# Nanobody edits against a Mov34/MPN/PAD-1 family protein

The target was a Mov34/MPN/PAD-1 family protein from Alicyclobacillus acidiphilus.

Target sequence: MTLWNESRSVYPAALLAALVDHAIAAWPNECVGLVVSRGDRAWAIPLPAAASPTQVWALEDWLISTLYSLEDAGIPILAAYHSHPGGLAAPSEADVHFAATARDHILLVKTNGTFIPKVFTWTADLK

Starting nanobody, numbered sequentially along the chain: QVKLQESGGGLVQPGESLTLSCAVSVRIDDLFNVGWYRQAPGKQREMVASITSGGNTIYLDSVKGRFTVSRDNTKNTVKLQMNSLKPEDTAIYYCNALKFEGVFLNQYWGQGTQVTVSS

Here is the predicted structure of the unmutated complex.
């Protein structure tokens, strides 16, 4: 049973380009971050992380502090994102718990010398 | 570009106090979040104290009641008052700030200041 569906991107091109830039800067390691809504705009939040080419772990205390600040400011989280430098075009099971912090997940997939964003929307509440 | 510079670290005995200061090169009101982190040898960096965008403070449980984070908009500084210091507080202490710029919420770190509490 698939826990998510791939969906058309509704994110601004400038935002998606910024996520691609983050994935390129982190290569050959995975990158991770959040996309938030502030006013009429979407913003990227690169997360500090320990990473390898196949795994990424956000710095937990930094993430928690940031989540509190977003909540205080009333800033909703639209998506989580991370990159797959190895080109796997779907979220892994290990990604599920982080990805469940938002309805959407943006996966940056290494393709032809760059990264291509793919948007996934979760189909059910995750534990 | 935001620059952060820590000061006030040093060598102290258990039970003593230190005040760490972080000079910020932009107005503190332009920052989304500020805080203090620390890293002991062989350990991961951990949050010590943070001031959220709404002005609320968050502390690591082991420093609650002993440490106080504050900001001084007049001097453009963020301070960490550390009382009742213990050997386990020995670490490099880093100032951290967040700012919305372009399409990013960018993070900035200072170079760190060493705090050593003799055993």

All structures and effects on binding described here came from a structure prediction model, and none was measured in a laboratory.

## The three CDR loops

Step 1 made the nanobody edits N33→E, I58→L and V103→L. Computed binding went up, and this became the working design. E33 kept the hydrogen bond to target S69 and reached S65 too, while L58 added contact with S65 to that with target Y68. L103 retained the backbone bond to target A44, and its longer side chain met the target's small, nonpolar A14 and A18. Any of these gains could have helped.

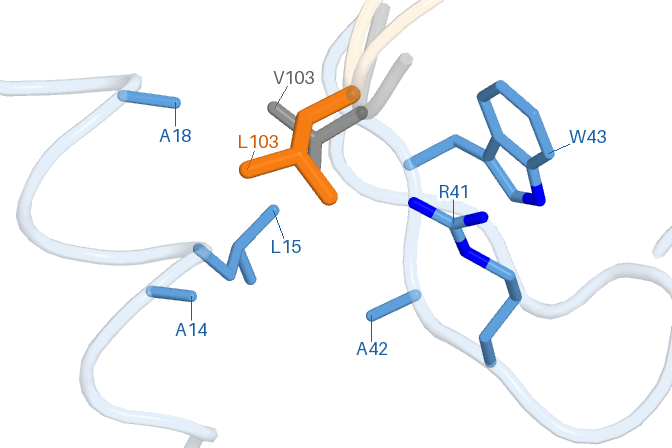
V103→L beside target A14, L15, A18, R41, A42 and W43, with the old side chain gray, the new one orange and target residues blue. Dashes in these pictures mark polar contacts in a single prediction; a bond that most other predictions lack is treated as absent in the text.

Step 2, G102→D in CDR3, left computed binding about level and was not kept. Glycine's backbone had hydrogen-bonded to target R41, whereas aspartate only grazed target W43. The nanobody also lost E33's bond to target S65 and L98's contact with target W62, perhaps offset by its E46 no longer lying near the like-charged target D61.

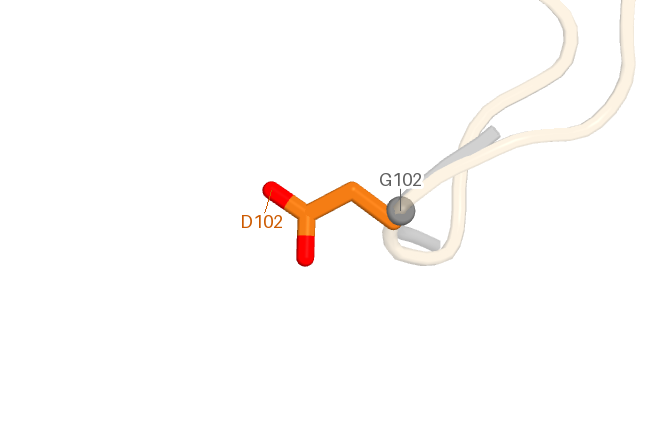
G102→D, with no target residue near enough to be drawn.

With S50→D and L58→P in step 3, computed binding fell sharply, and both were discarded. S50 had brushed target S65, and L58 had rested against target S65 and Y68. The variant could not be placed reliably, so its contacts were unknown. A buried charge or a backbone distorted by proline could each have been responsible.

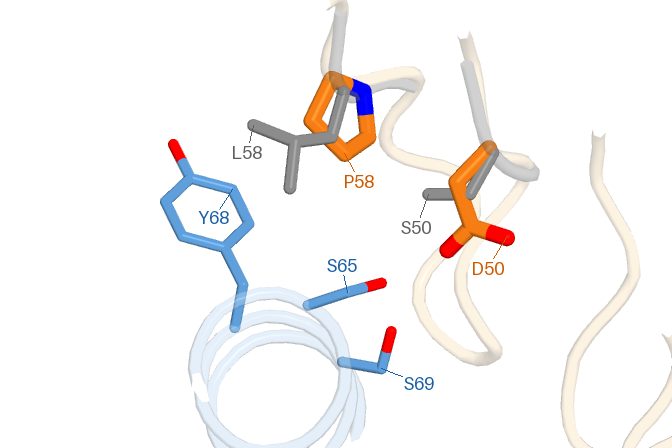
S50→D and L58→P laid onto the earlier design's pose, near target S65, Y68 and S69.

Step 4 tried G102→M, which lowered computed binding and was dropped. Like aspartate, methionine gave up the backbone bond to target R41 and only skimmed W43. Since aspartate had been tolerated, that lost bond alone did not explain the decline.

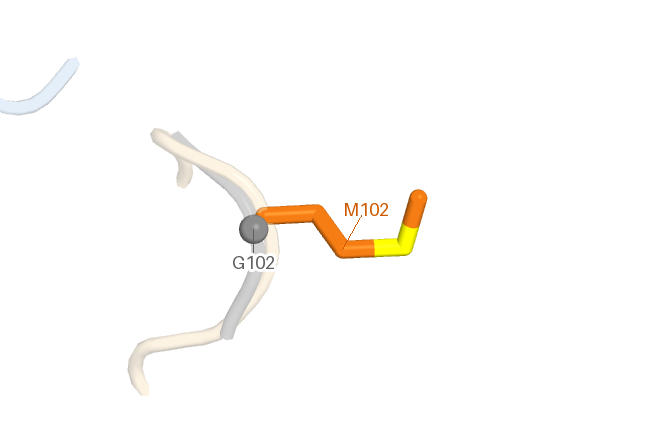
G102→M, with no target residue in drawing range.

Step 5, G54→R in CDR2, raised computed binding and joined the working design. Glycine had made no lasting contact, while arginine lightly touched target D72 and A73. With so little contact, attraction between its positive charge and the acidic D72 was a plausible explanation.

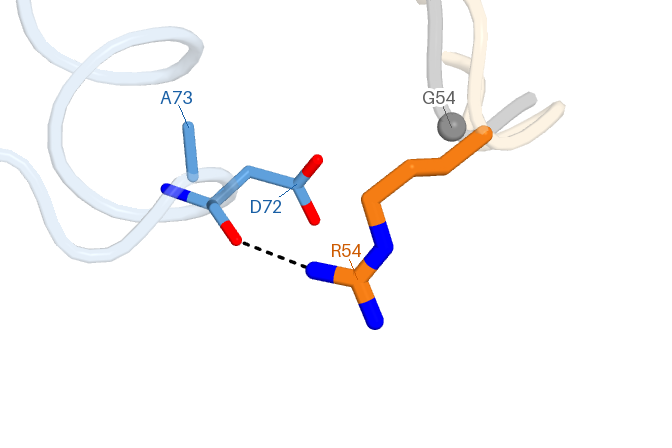
G54→R beside target D72 and A73.

## The target's W62 helix and A44 strand

Step 6 paired V34→A with L98→A. Computed binding rose greatly, and both were carried forward. Position 34 had no stable target contact before or after, and shortening L98 removed its contact with target W62. Nanobody E33, however, gained a hydrogen bond to target T66 and packing against S69. The smaller side chains may have let CDR1 settle against the helix, though neither edit was tested alone.

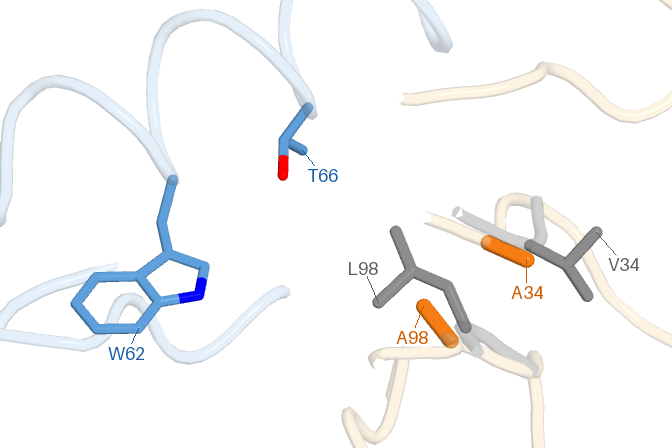
V34→A and L98→A with target W62 and T66.

In step 7, G102→F, F104→Y and L105→G sent computed binding down and were set aside. F102 kept the backbone bond to target R41, and Y104 covered target A18, A44 and P46 as phenylalanine had. G105 still bonded to the backbone of target A44 but had no side chain to lay against I45. Nanobody F32 also lost target S69, A73 and I75. These losses may have outweighed new packing by nanobody E33 and F100.

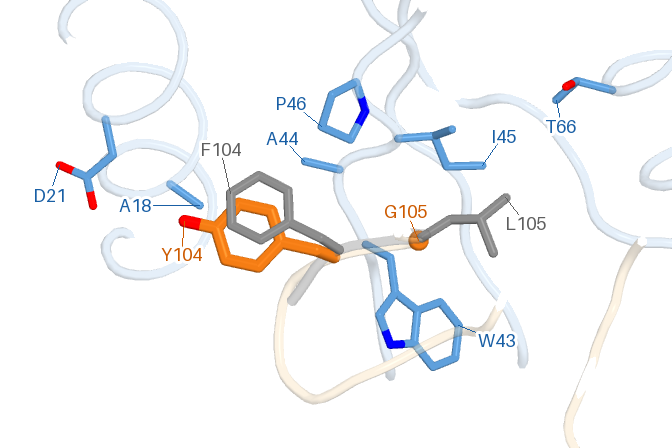
F104→Y and L105→G among target A18, D21, W43, A44, I45, P46 and T66.

Step 8 introduced F32→Y and T52→I, and computed binding dropped steeply, so neither stayed. F32 had nestled among target S69, L70, A73 and I75, and T52 had hydrogen-bonded to target D72 while touching Y68 and S69. No trustworthy pose emerged for the variant. Adding a hydroxyl at a largely nonpolar patch, or removing one that served an aspartate, could have been costly.

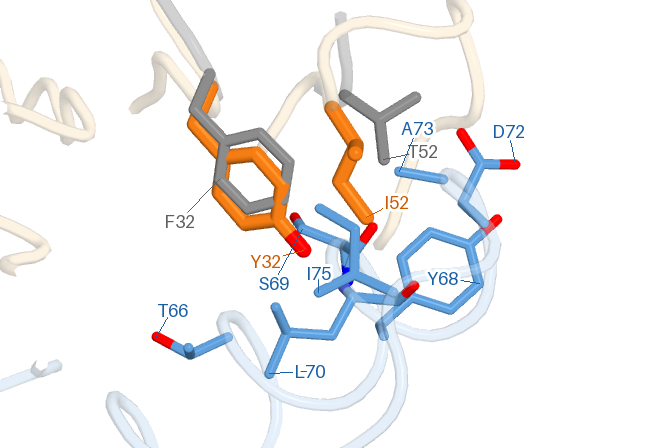
F32→Y and T52→I overlaid on the earlier design's pose, with target T66, Y68, S69, L70, D72, A73 and I75.

## Around target Y68 and D72

The single edit of step 9, N56→I, brought a large fall in computed binding and was rejected. Isoleucine still lay against target Y68 and D72 but could not replace asparagine's hydrogen bond to D72. Nanobody T52 and T57 also lost their contacts with Y68. A new salt bridge from nanobody R54 to D72 did not compensate, suggesting that position 56 needed a hydrogen-bond donor.

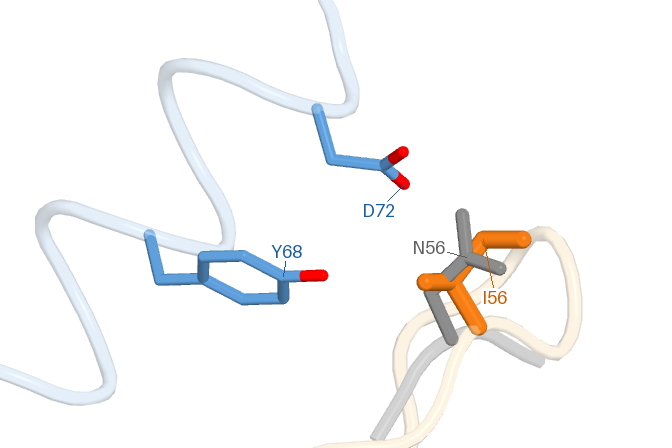
N56→I next to target Y68 and D72.

Step 10 combined N56→S, L58→K and L103→F. Computed binding declined, leaving the working design unchanged. S56 kept the bond to target D72 but lost asparagine's packing there and on Y68. K58 added hydrogen bonds to target S65 and S69, and F103 added contact with target L15 and R41. Meanwhile nanobody E33 lost its bonds to target S65 and T66. Lysine may have competed with it for the helix, although the edits were not separated.

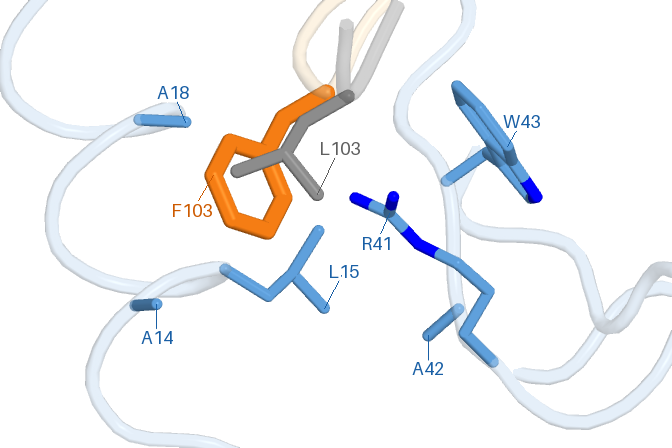
L103→F beside target A14, L15, A18, R41, A42 and W43.

After F32→L, T52→N and L105→V in step 11, computed binding was much lower, and none was retained. L32 touched target S69 and L70 but no longer A73 or I75. N52 preserved the bond to target D72 while losing threonine's packing against it and Y68. V105 kept leucine's contacts with the target strand. The losses pointed to the helix without singling out an edit.

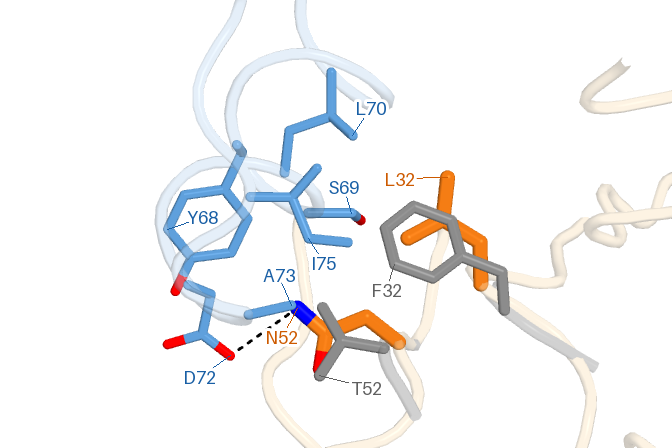
F32→L and T52→N with target Y68, S69, L70, D72, A73 and I75.

Step 12 made F32→L and F104→I. Computed binding hardly moved, and the pair was not adopted. L32 again lost target A73 and I75, while I104 held target P46 but lost A18 and A44. Nanobody F100 gained target V36, yet the contacts did not really explain this tolerance. The result did suggest that F32→L alone had not caused the previous step's fall.

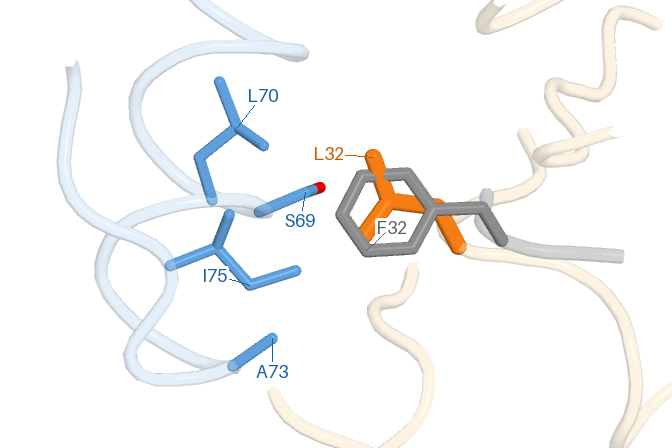
F32→L near target S69, L70, A73 and I75.

With T57→V in step 13, computed binding stayed about the same, and the working design kept threonine. Both residues bonded to target Y68 through the backbone, which probably made the side-chain hydroxyl dispensable.

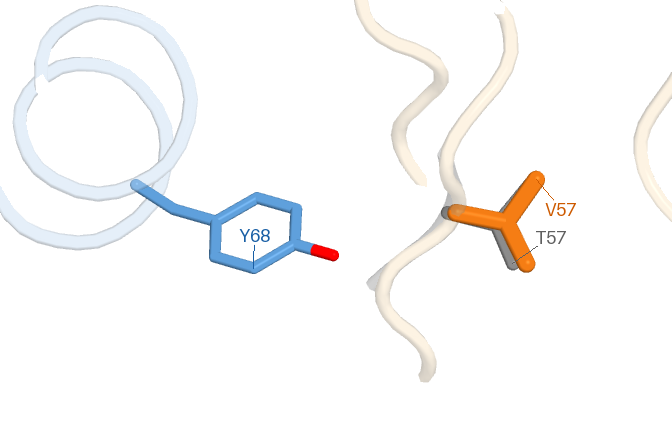
T57→V beside target Y68.

## CDR3 and the polar contacts with the helix

Step 14 brought E33→S, F100→P and L103→K. Computed binding plunged, and all were discarded. E33 had bonded to target S65, T66 and S69, F100 had lain against target R38, W43 and I75, and L103 had covered target A14 and A18. With no dependable pose, the cause was uncertain, but the edits shortened a polar side chain, removed an aromatic ring and put a charge at a nonpolar patch.

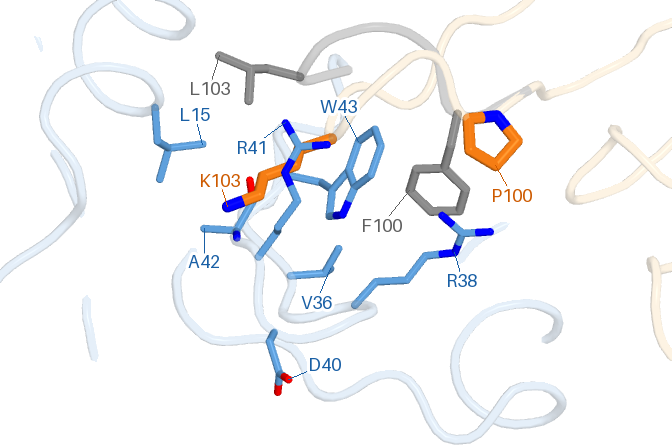
F100→P and L103→K laid onto the earlier design's pose, with target L15, V36, R38, D40, R41, A42 and W43.

In step 15, N56→S and Q107→N drove computed binding far down and were not kept. S56 retained the bond to target D72 and contact with Y68 but no longer packed against D72. The shorter N107 touched target W62 but lost P48. Reduced reach at either position may have mattered, though these modest changes did not fully explain so large a drop.

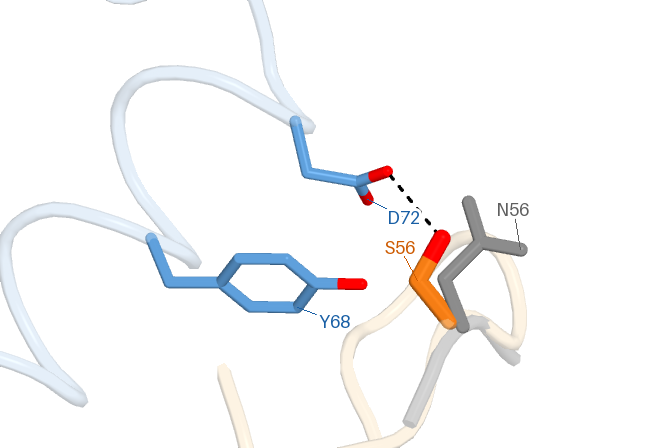
N56→S with target Y68 and D72.

Step 16 tested F100→P alone, which cut computed binding heavily and was rejected. Proline kept contact with target W43 but lost R38 and I75. Nanobody E33 also lost its bond to target T66, and nanobody T52 its packing against target Y68. Both the missing aromatic ring and proline's constraint on the loop could have shifted the wider interface.

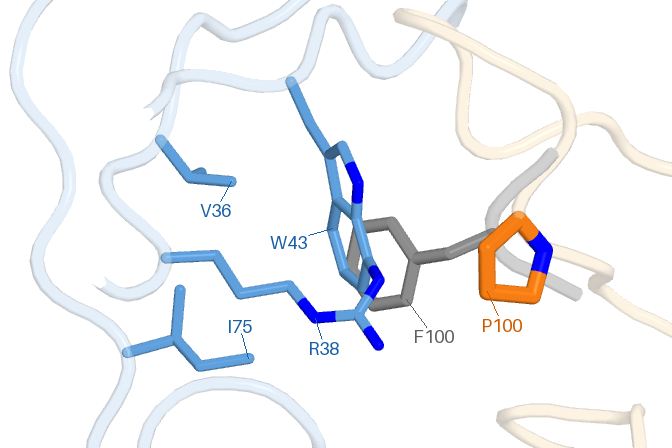
F100→P among target V36, R38, W43 and I75.

## The whole interface

The best design was the one reached at step 6, carrying N33→E, V34→A, G54→R, I58→L, L98→A and V103→L. Its computed binding was far above that of the start, and its interface was predicted with confidence.

Final sequence: QVKLQESGGGLVQPGESLTLSCAVSVRIDDLFEAGWYRQAPGKQREMVASITSRGNTLYLDSVKGRFTVSRDNTKNTVKLQMNSLKPEDTAIYYCNAAKFEGLFLNQYWGQGTQVTVSS

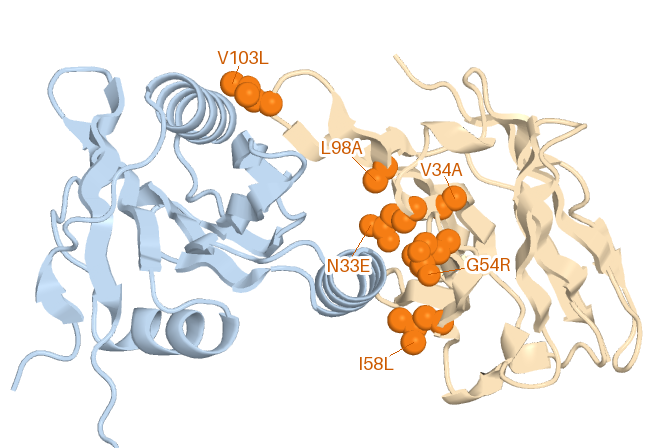
The final complex, with the target pale blue, the nanobody pale orange and side chains that differ from the start as orange spheres.

Along the target helix, the predictions favored polar partners: nanobody E33 for target S65, T66 and S69, and hydrogen-bond donors T52 and N56, plus a positive R54, near target D72. Single edits supported N56 and R54 most directly. Nanobody F32 and L58 supplied nonpolar packing, and alanines at 34 and 98 were favored as a pair, despite making no lasting contact.

In CDR3, the predictions favored an aromatic F100 against target R38, W43 and I75, with hydrophobic residues at 103 to 105 around the backbone pairing with target A44. They disfavored proline at 100, isoleucine at 56 and methionine at 102. Combinations containing D50 with P58, Y32 with I52, N52, S56 or G105 also lowered computed binding, though their individual costs remained unresolved.